Student: The target is a DUF4936 family protein: MMNCYIYFKADSSLEADILKAEKQLQQLLMSQHQIRSRVQRRPAATGEPHTWMEVYHDVPVGFDNLLNRVLEQTLFADLQYSERHIEYFLDVDVCA

The starting design is a 64-residue minibinder: MSELIRLRRLLVTREDAERFVENAGIGEKPVPWISEDEEDPGTPYYIYLEEDEDGIFLYIFVER

Structure prediction before any mutation:
Amino acid sequence: MMNCYIYFKADSSLEADILKAEKQLQQLLMSQHQIRSRVQRRPAATGEPHTWMEVYHDVPVGFDNLLNRVLEQTLFADLQYSERHIEYFLDVDVCA
Amino acid sequence: MSELIRLRRLLVTREDAERFVENAGIGEKPVPWISEDEEDPGTPYYIYLEEDEDGIFLYIFVER
């Protein structure tokens, strides 16, 4: 099963705006494509940028294009943050 | 007392592992990533890399 991890950095002052955009993204992905997602953030010292992580399990073929189209419908279109890094991993079952 | 539960073991390439270290700060020391999801806000997910003879793996644990 293919998993997708997406991460980017954003100024800590944008925390509320990024979180709002992430909630929009989660809702749209579920409503339009039945894709469940998780959002995580690495804590940072005051004034340091935050690193955000989006986790998608069992993604379909062409997920990167699908995600980009949905992103255009969210507040991410108007926010300034670092490049979104996309990584695809094969889920391997240690016990299987 | 809390428990650490392994959720995922993901095979990664060396190139991807290097990108995680450099760009996300994910290395061999488990680092907490705090959930911002409404169903489990504040839950720490521990993510780290480990290399053995079979390859490089990304491990994800959750504390319950």

Where do they meet?

Tutor: Mostly on the target's strands. The binder's first helix lies against target Tyr7, Glu87 and Phe89, while two binder strands make backbone hydrogen bonds, one with target Arg41 and the other with target Leu90 and Val92. All structures and outcomes here are computed rather than measured, so real binding may differ.

Student: The first round is V31W+P32D, in the binder's second strand. Val31 rests against target Arg42, and Pro32 grazes target Arg42 and Pro43. Is binding preserved?

Tutor: No, it's predicted to be reduced. Trp31 still rests on that arginine, and Asp32 stays peripheral. The contacts don't explain the drop, and neither substitution can be singled out. The starting design remains the parent sequence, the best so far, on which each round builds.

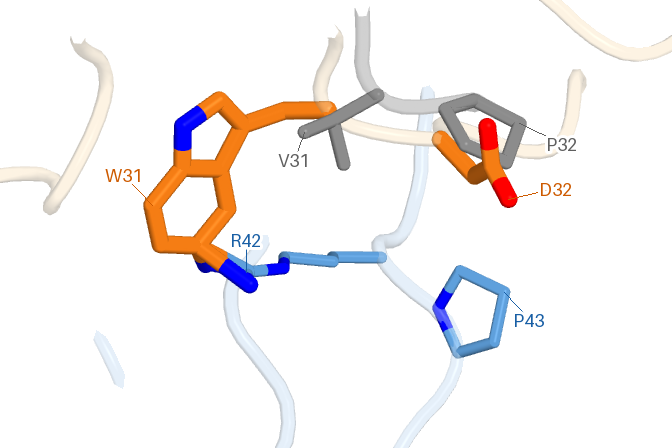
V31W+P32D beside target Arg42 and Pro43, with old side chains gray, new ones orange and target residues blue. Here and below, any dashes link polar atoms that lie close in one sampled model; the text goes by what most predictions agree on, which may be fewer bonds.

Student: Binder Arg8, in the first strand, hydrogen-bonds to target His57 and forms a salt bridge with target Asp91. Is R8S positive, negative or null for affinity?

Tutor: Null, the prediction suggests. Ser8 gives up both interactions and only brushes target Asp91 and Asp93, so those bonds probably add little overall. The parent sequence stays.

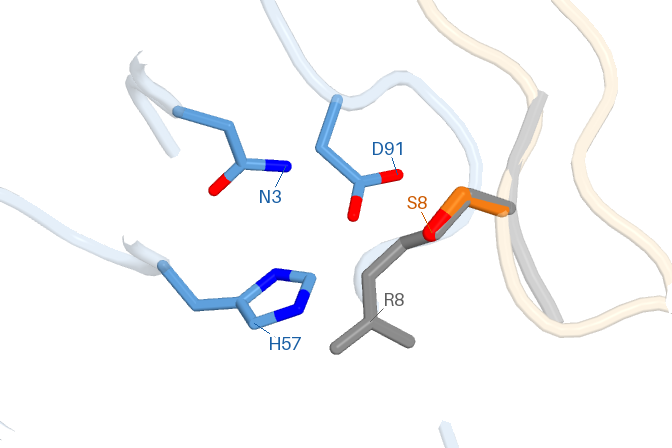
R8S with target Asn3, His57 and Asp91.

Student: In the binder's first helix, Asp16 touches target Phe89 and lies near target Glu87, while Phe20 contacts both and target Tyr7. Does D16S+F20L enhance affinity?

Tutor: Yes, predicted affinity is greatly enhanced. Ser16 hydrogen-bonds to target Glu87, and Leu20 keeps just the contact with target Tyr7. Replacing repulsion between two carboxylates with a hydrogen bond is a plausible reason, though the substitutions aren't tested separately. Both enter the parent sequence.

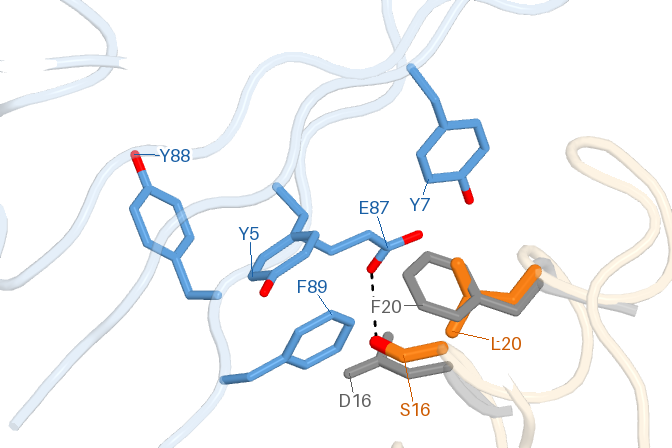
D16S+F20L with target Tyr7, Glu87 and Phe89.

Student: On the same helix, Arg19 forms a salt bridge with target Glu87, and Asn23 lies against target Tyr7 and His85. Does R19A+N23F preserve binding?

Tutor: No, modelled binding is reduced, and the pair is dropped. Phe23 reaches additional target residues, Phe8 and Lys9, but Ala19 cannot make the salt bridge. The wider aromatic contact may fail to repay the lost charge pair.

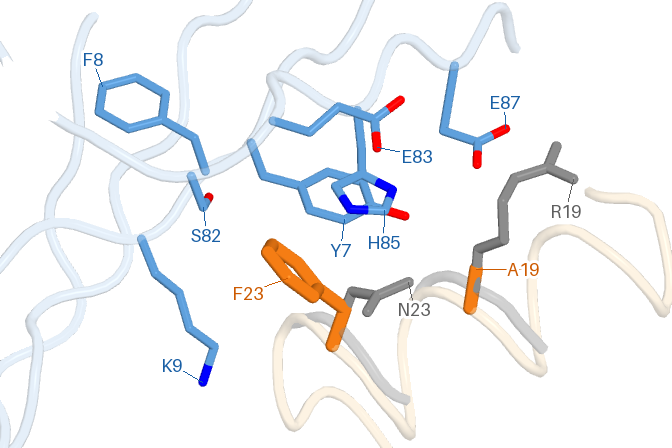
R19A+N23F with target Tyr7, Phe8, Lys9, His85 and Glu87.

Student: Tyr45, in the binder's third strand, leans on target Gln40, and Ile60, in the fourth, skims target Tyr5. How would you rate Y45L+I60A?

Tutor: Most likely negative for predicted affinity, so neither is kept. Leu45 hardly reaches target Gln40, and Ala60 has no lasting target contact. Both side chains shrink, and either could loosen the interface or the binder's own packing.

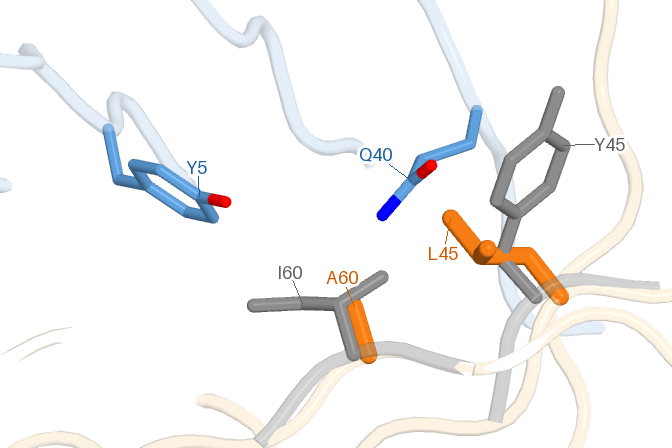
Y45L+I60A with target Tyr5 and Gln40.

Student: Binder Leu7, in the first strand, has no stable target contact, and Phe57, in the fourth, sits against target Val92. Does L7I+F57I show enhanced affinity?

Tutor: No, computed affinity is comparable, and the parent sequence stands. Ile7 also finds no partner, and Ile57 only grazes target Val92, suggesting that the aromatic ring is dispensable.

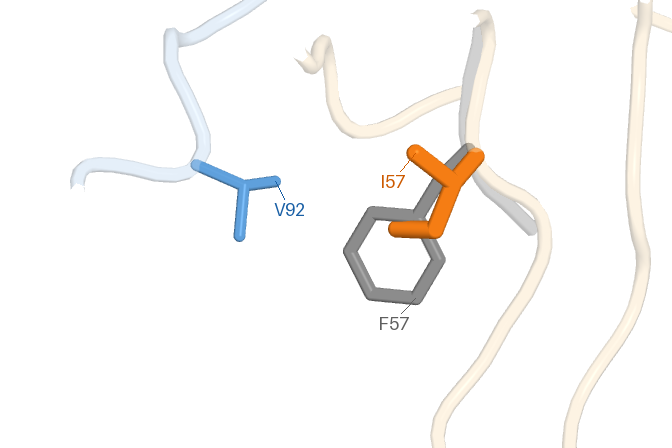
F57I beside target Val92.

Student: Binder Asp37, in a loop, rests on target Arg38 and hydrogen-bonds to target Gln26 and the backbone of target Val39. Is binding preserved with D37N?

Tutor: Yes, essentially preserved in the prediction. Asn37 keeps all those contacts, so hydrogen bonding seems to matter more than charge here. With no gain, it isn't carried forward.

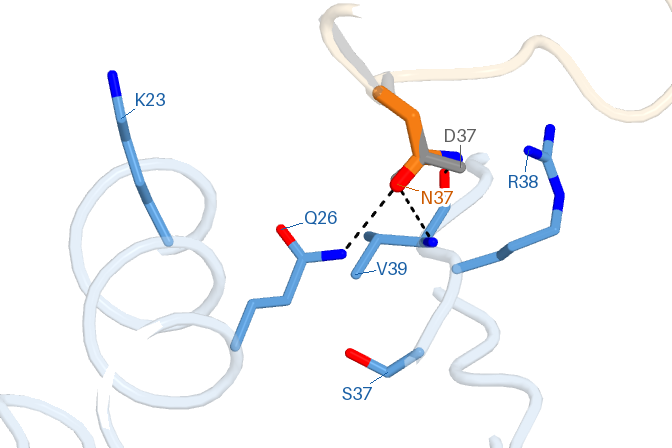
D37N with target Gln26, Arg38 and Val39.

Student: Ser35, in the binder's second strand, lightly touches target Val39 and Gln40. Rate S35Y for affinity.

Tutor: Strongly negative, by the prediction, so serine stays. Tyr35 does press against target Arg38 and Gln40, but added contact needn't mean a better fit. Its binder neighbors, Ile34 and Glu36, bond to the target's backbone, and a bulky ring between them may strain that pairing.

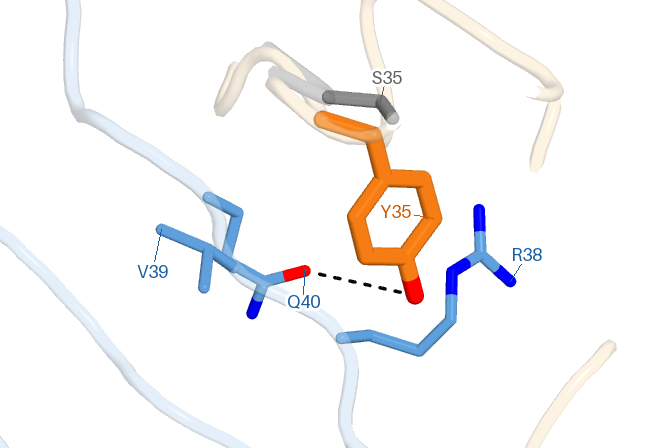
S35Y with target Arg38, Val39 and Gln40.

Student: Binder Leu11, in the first strand, makes a backbone hydrogen bond with target Leu90, and Val31 contacts target Arg42. Does L11P+V31A improve on the parent sequence?

Tutor: No, expected affinity is comparable, and the pair isn't adopted. Proline lacks an amide hydrogen, and that backbone bond disappears, as does the one between binder Arg9 and target Val92. Ala31 scarcely reaches target Arg42. The contacts don't explain why these losses cost so little.

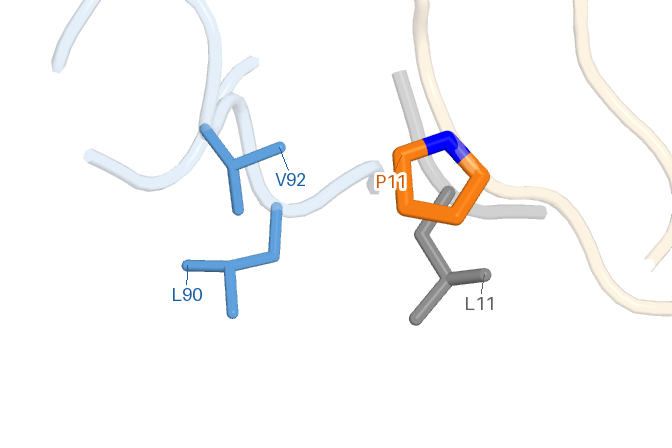
L11P with target Leu90 and Val92.

Student: Back to binder Leu7, which has no steady partner on the target. Is binding preserved in the L7E variant?

Tutor: Preserved and improved, according to the prediction. Glu7 makes only glancing contact with target Arg38 and His57. That arginine gains a hydrogen bond from binder Tyr45 and loses its salt bridge to binder Glu39. Since isoleucine here made no evident difference, attraction to the arginine is a reasonable explanation. L7E joins the parent sequence.

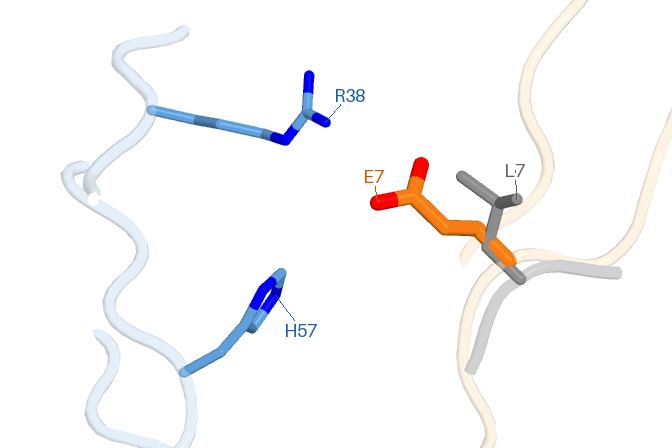
L7E with target Arg38 and His57.

Student: Leu10, in the binder's first strand, nestles against target Tyr5, Phe89 and Asp91, and Leu58, in the fourth, also meets target Phe89. How does L10V+L58Q rate?

Tutor: Strongly negative for computed affinity, so both leucines stay. Val10 retains only target Phe89, while Gln58 leaves that ring and just brushes target Tyr5. This aromatic patch probably needs nonpolar cover, though I can't divide the loss between the shorter side chain and the polar one.

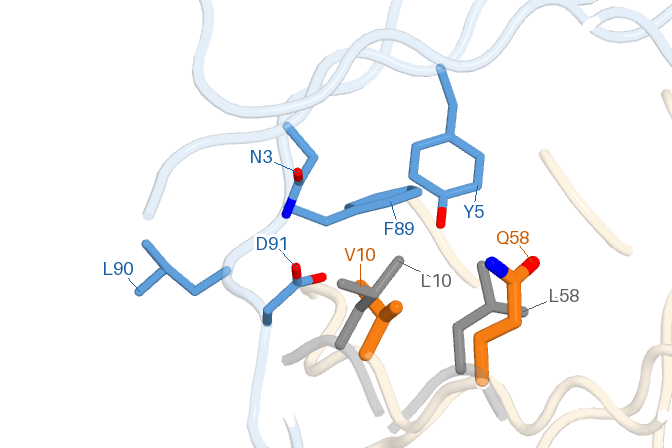
L10V+L58Q with target Tyr5, Phe89 and Asp91.

Student: Binder Arg8 still engages target His57 and Asp91, and Ile60 grazes target Tyr5. Does R8S+I60V show enhanced affinity?

Tutor: Yes, it's predicted to be enhanced, and both enter the parent sequence. Ser8 loses the hydrogen bond and salt bridge, and Val60 still grazes target Tyr5, so the contacts offer no clear reason. R8S alone was neutral, but in an earlier parent sequence, so I60V can't simply take the credit.

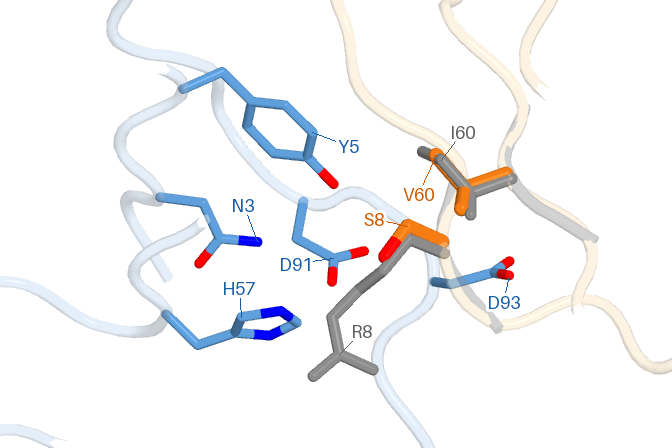
R8S+I60V with target Tyr5, His57, Asp91 and Asp93.

Student: What about V31Y, where the binder's valine lies against target Arg42? Is binding preserved?

Tutor: Yes, modelled binding is essentially unchanged, and valine stays. Tyr31 keeps the contact, although binder Ala24 loses its backbone hydrogen bond to the same arginine. The position seems tolerant of size, which hints that P32D contributed to the drop with V31W+P32D.

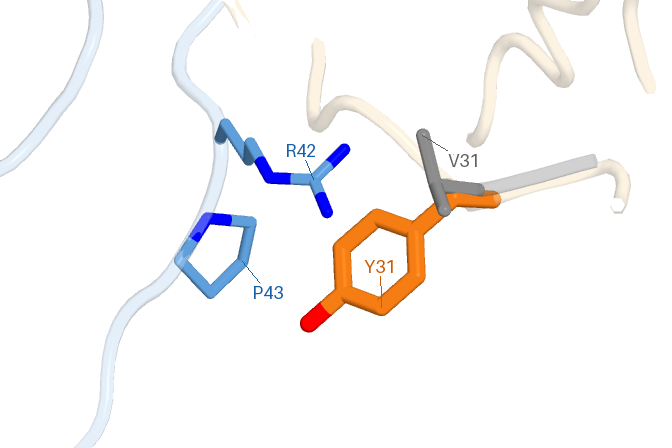
V31Y with target Arg42 and Pro43.

Student: Binder Leu20 touches target Tyr7. In a binder loop, Glu36 contacts target Leu19 and Val39 and pairs with target Arg41, but sits near the like-charged target Glu15. Rate L20V+E36L.

Tutor: Most likely null for predicted affinity, so the parent sequence holds. Val20 still meets target Tyr7. Leu36 keeps the backbone bond to target Val39 and adds contact with target Trp52, shedding both the salt bridge and the repulsion. Those changes may cancel.

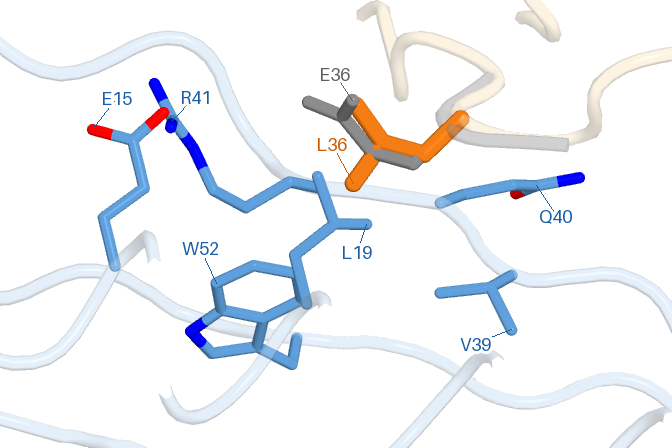
E36L with target Glu15, Leu19, Val39, Arg41 and Trp52.

Student: Ala24, in the binder's first helix, touches target Tyr7, and its backbone bonds to target Arg42, which binder Val31 also contacts. Does A24L+V31A enhance affinity?

Tutor: No, it's computed to be comparable, and neither is kept. Leu24 retains both interactions, and Ala31 largely withdraws. Binder Leu20 loses contact with target Tyr7 while binder Asn23 gains a hydrogen bond to it, so the helix appears to accommodate the bulk by trading contacts.

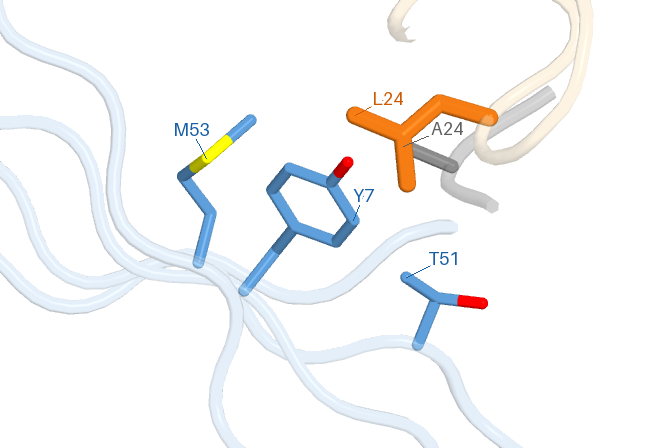
A24L with target Tyr7, Thr51 and Met53.

Student: Take E36F, replacing the binder glutamate that lies on target Leu19 and Val39, near target Glu15 and Arg41. Is binding preserved?

Tutor: Yes, it's expected to be essentially preserved, and glutamate stays. Phe36 lies against target Leu19, Arg41 and Trp52 and keeps the backbone bond to target Val39. As with leucine, nonpolar contact and relief from repulsion may offset the lost salt bridge.

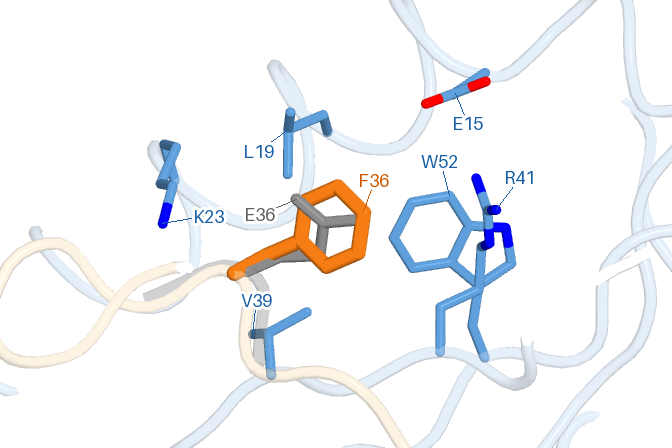
E36F with target Leu19, Val39, Arg41 and Trp52.

Student: Which design ranks best overall?

Tutor: The one carrying L7E+R8S+D16S+F20L+I60V, which ranks far above the start and has a confidently predicted interface: MSELIRESRLLVTRESAERLVENAGIGEKPVPWISEDEEDPGTPYYIYLEEDEDGIFLYVFVER

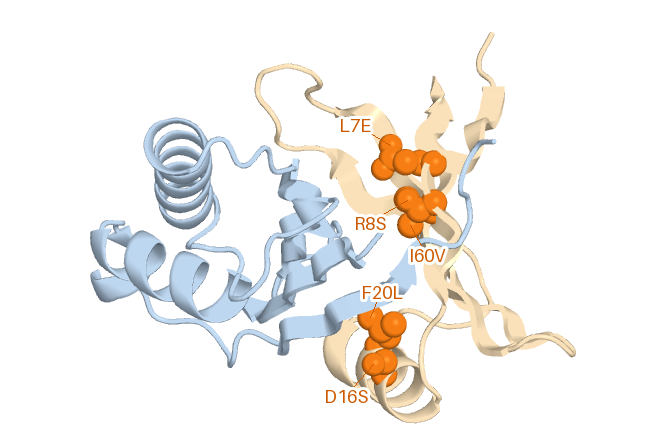
The final complex, with the target pale blue, the binder pale orange and side chains that differ from the start as orange spheres.

Student: So what does this target want from a binder?

Tutor: The predictions favor nonpolar cover for target Tyr5 and Phe89, supplied by binder Leu10 and Leu58, and an aliphatic residue at binder position 20 against target Tyr7. Near target Glu87, they favor a small, neutral hydrogen-bonding residue at binder position 16 alongside Arg19. They also favor glutamate at binder position 7, which forms a salt bridge with target Arg38 in the final model.

Binder Trp33 spreads across target Gln40 to Arg42 and Thr51 to Met53, and binder Ile34 pairs with the target's backbone, though no round tests either. Binder Ser8 and Val60 are favored together, while positions 31 and 36 accept varied side chains and 37 accepts an amide.

The predictions argue against a bulky ring at binder position 35. Less certainly, because these substitutions come in pairs, they also disfavor an acid at 16 or 32, giving up Arg19 or Tyr45, and shorter or polar replacements for Leu10 and Leu58.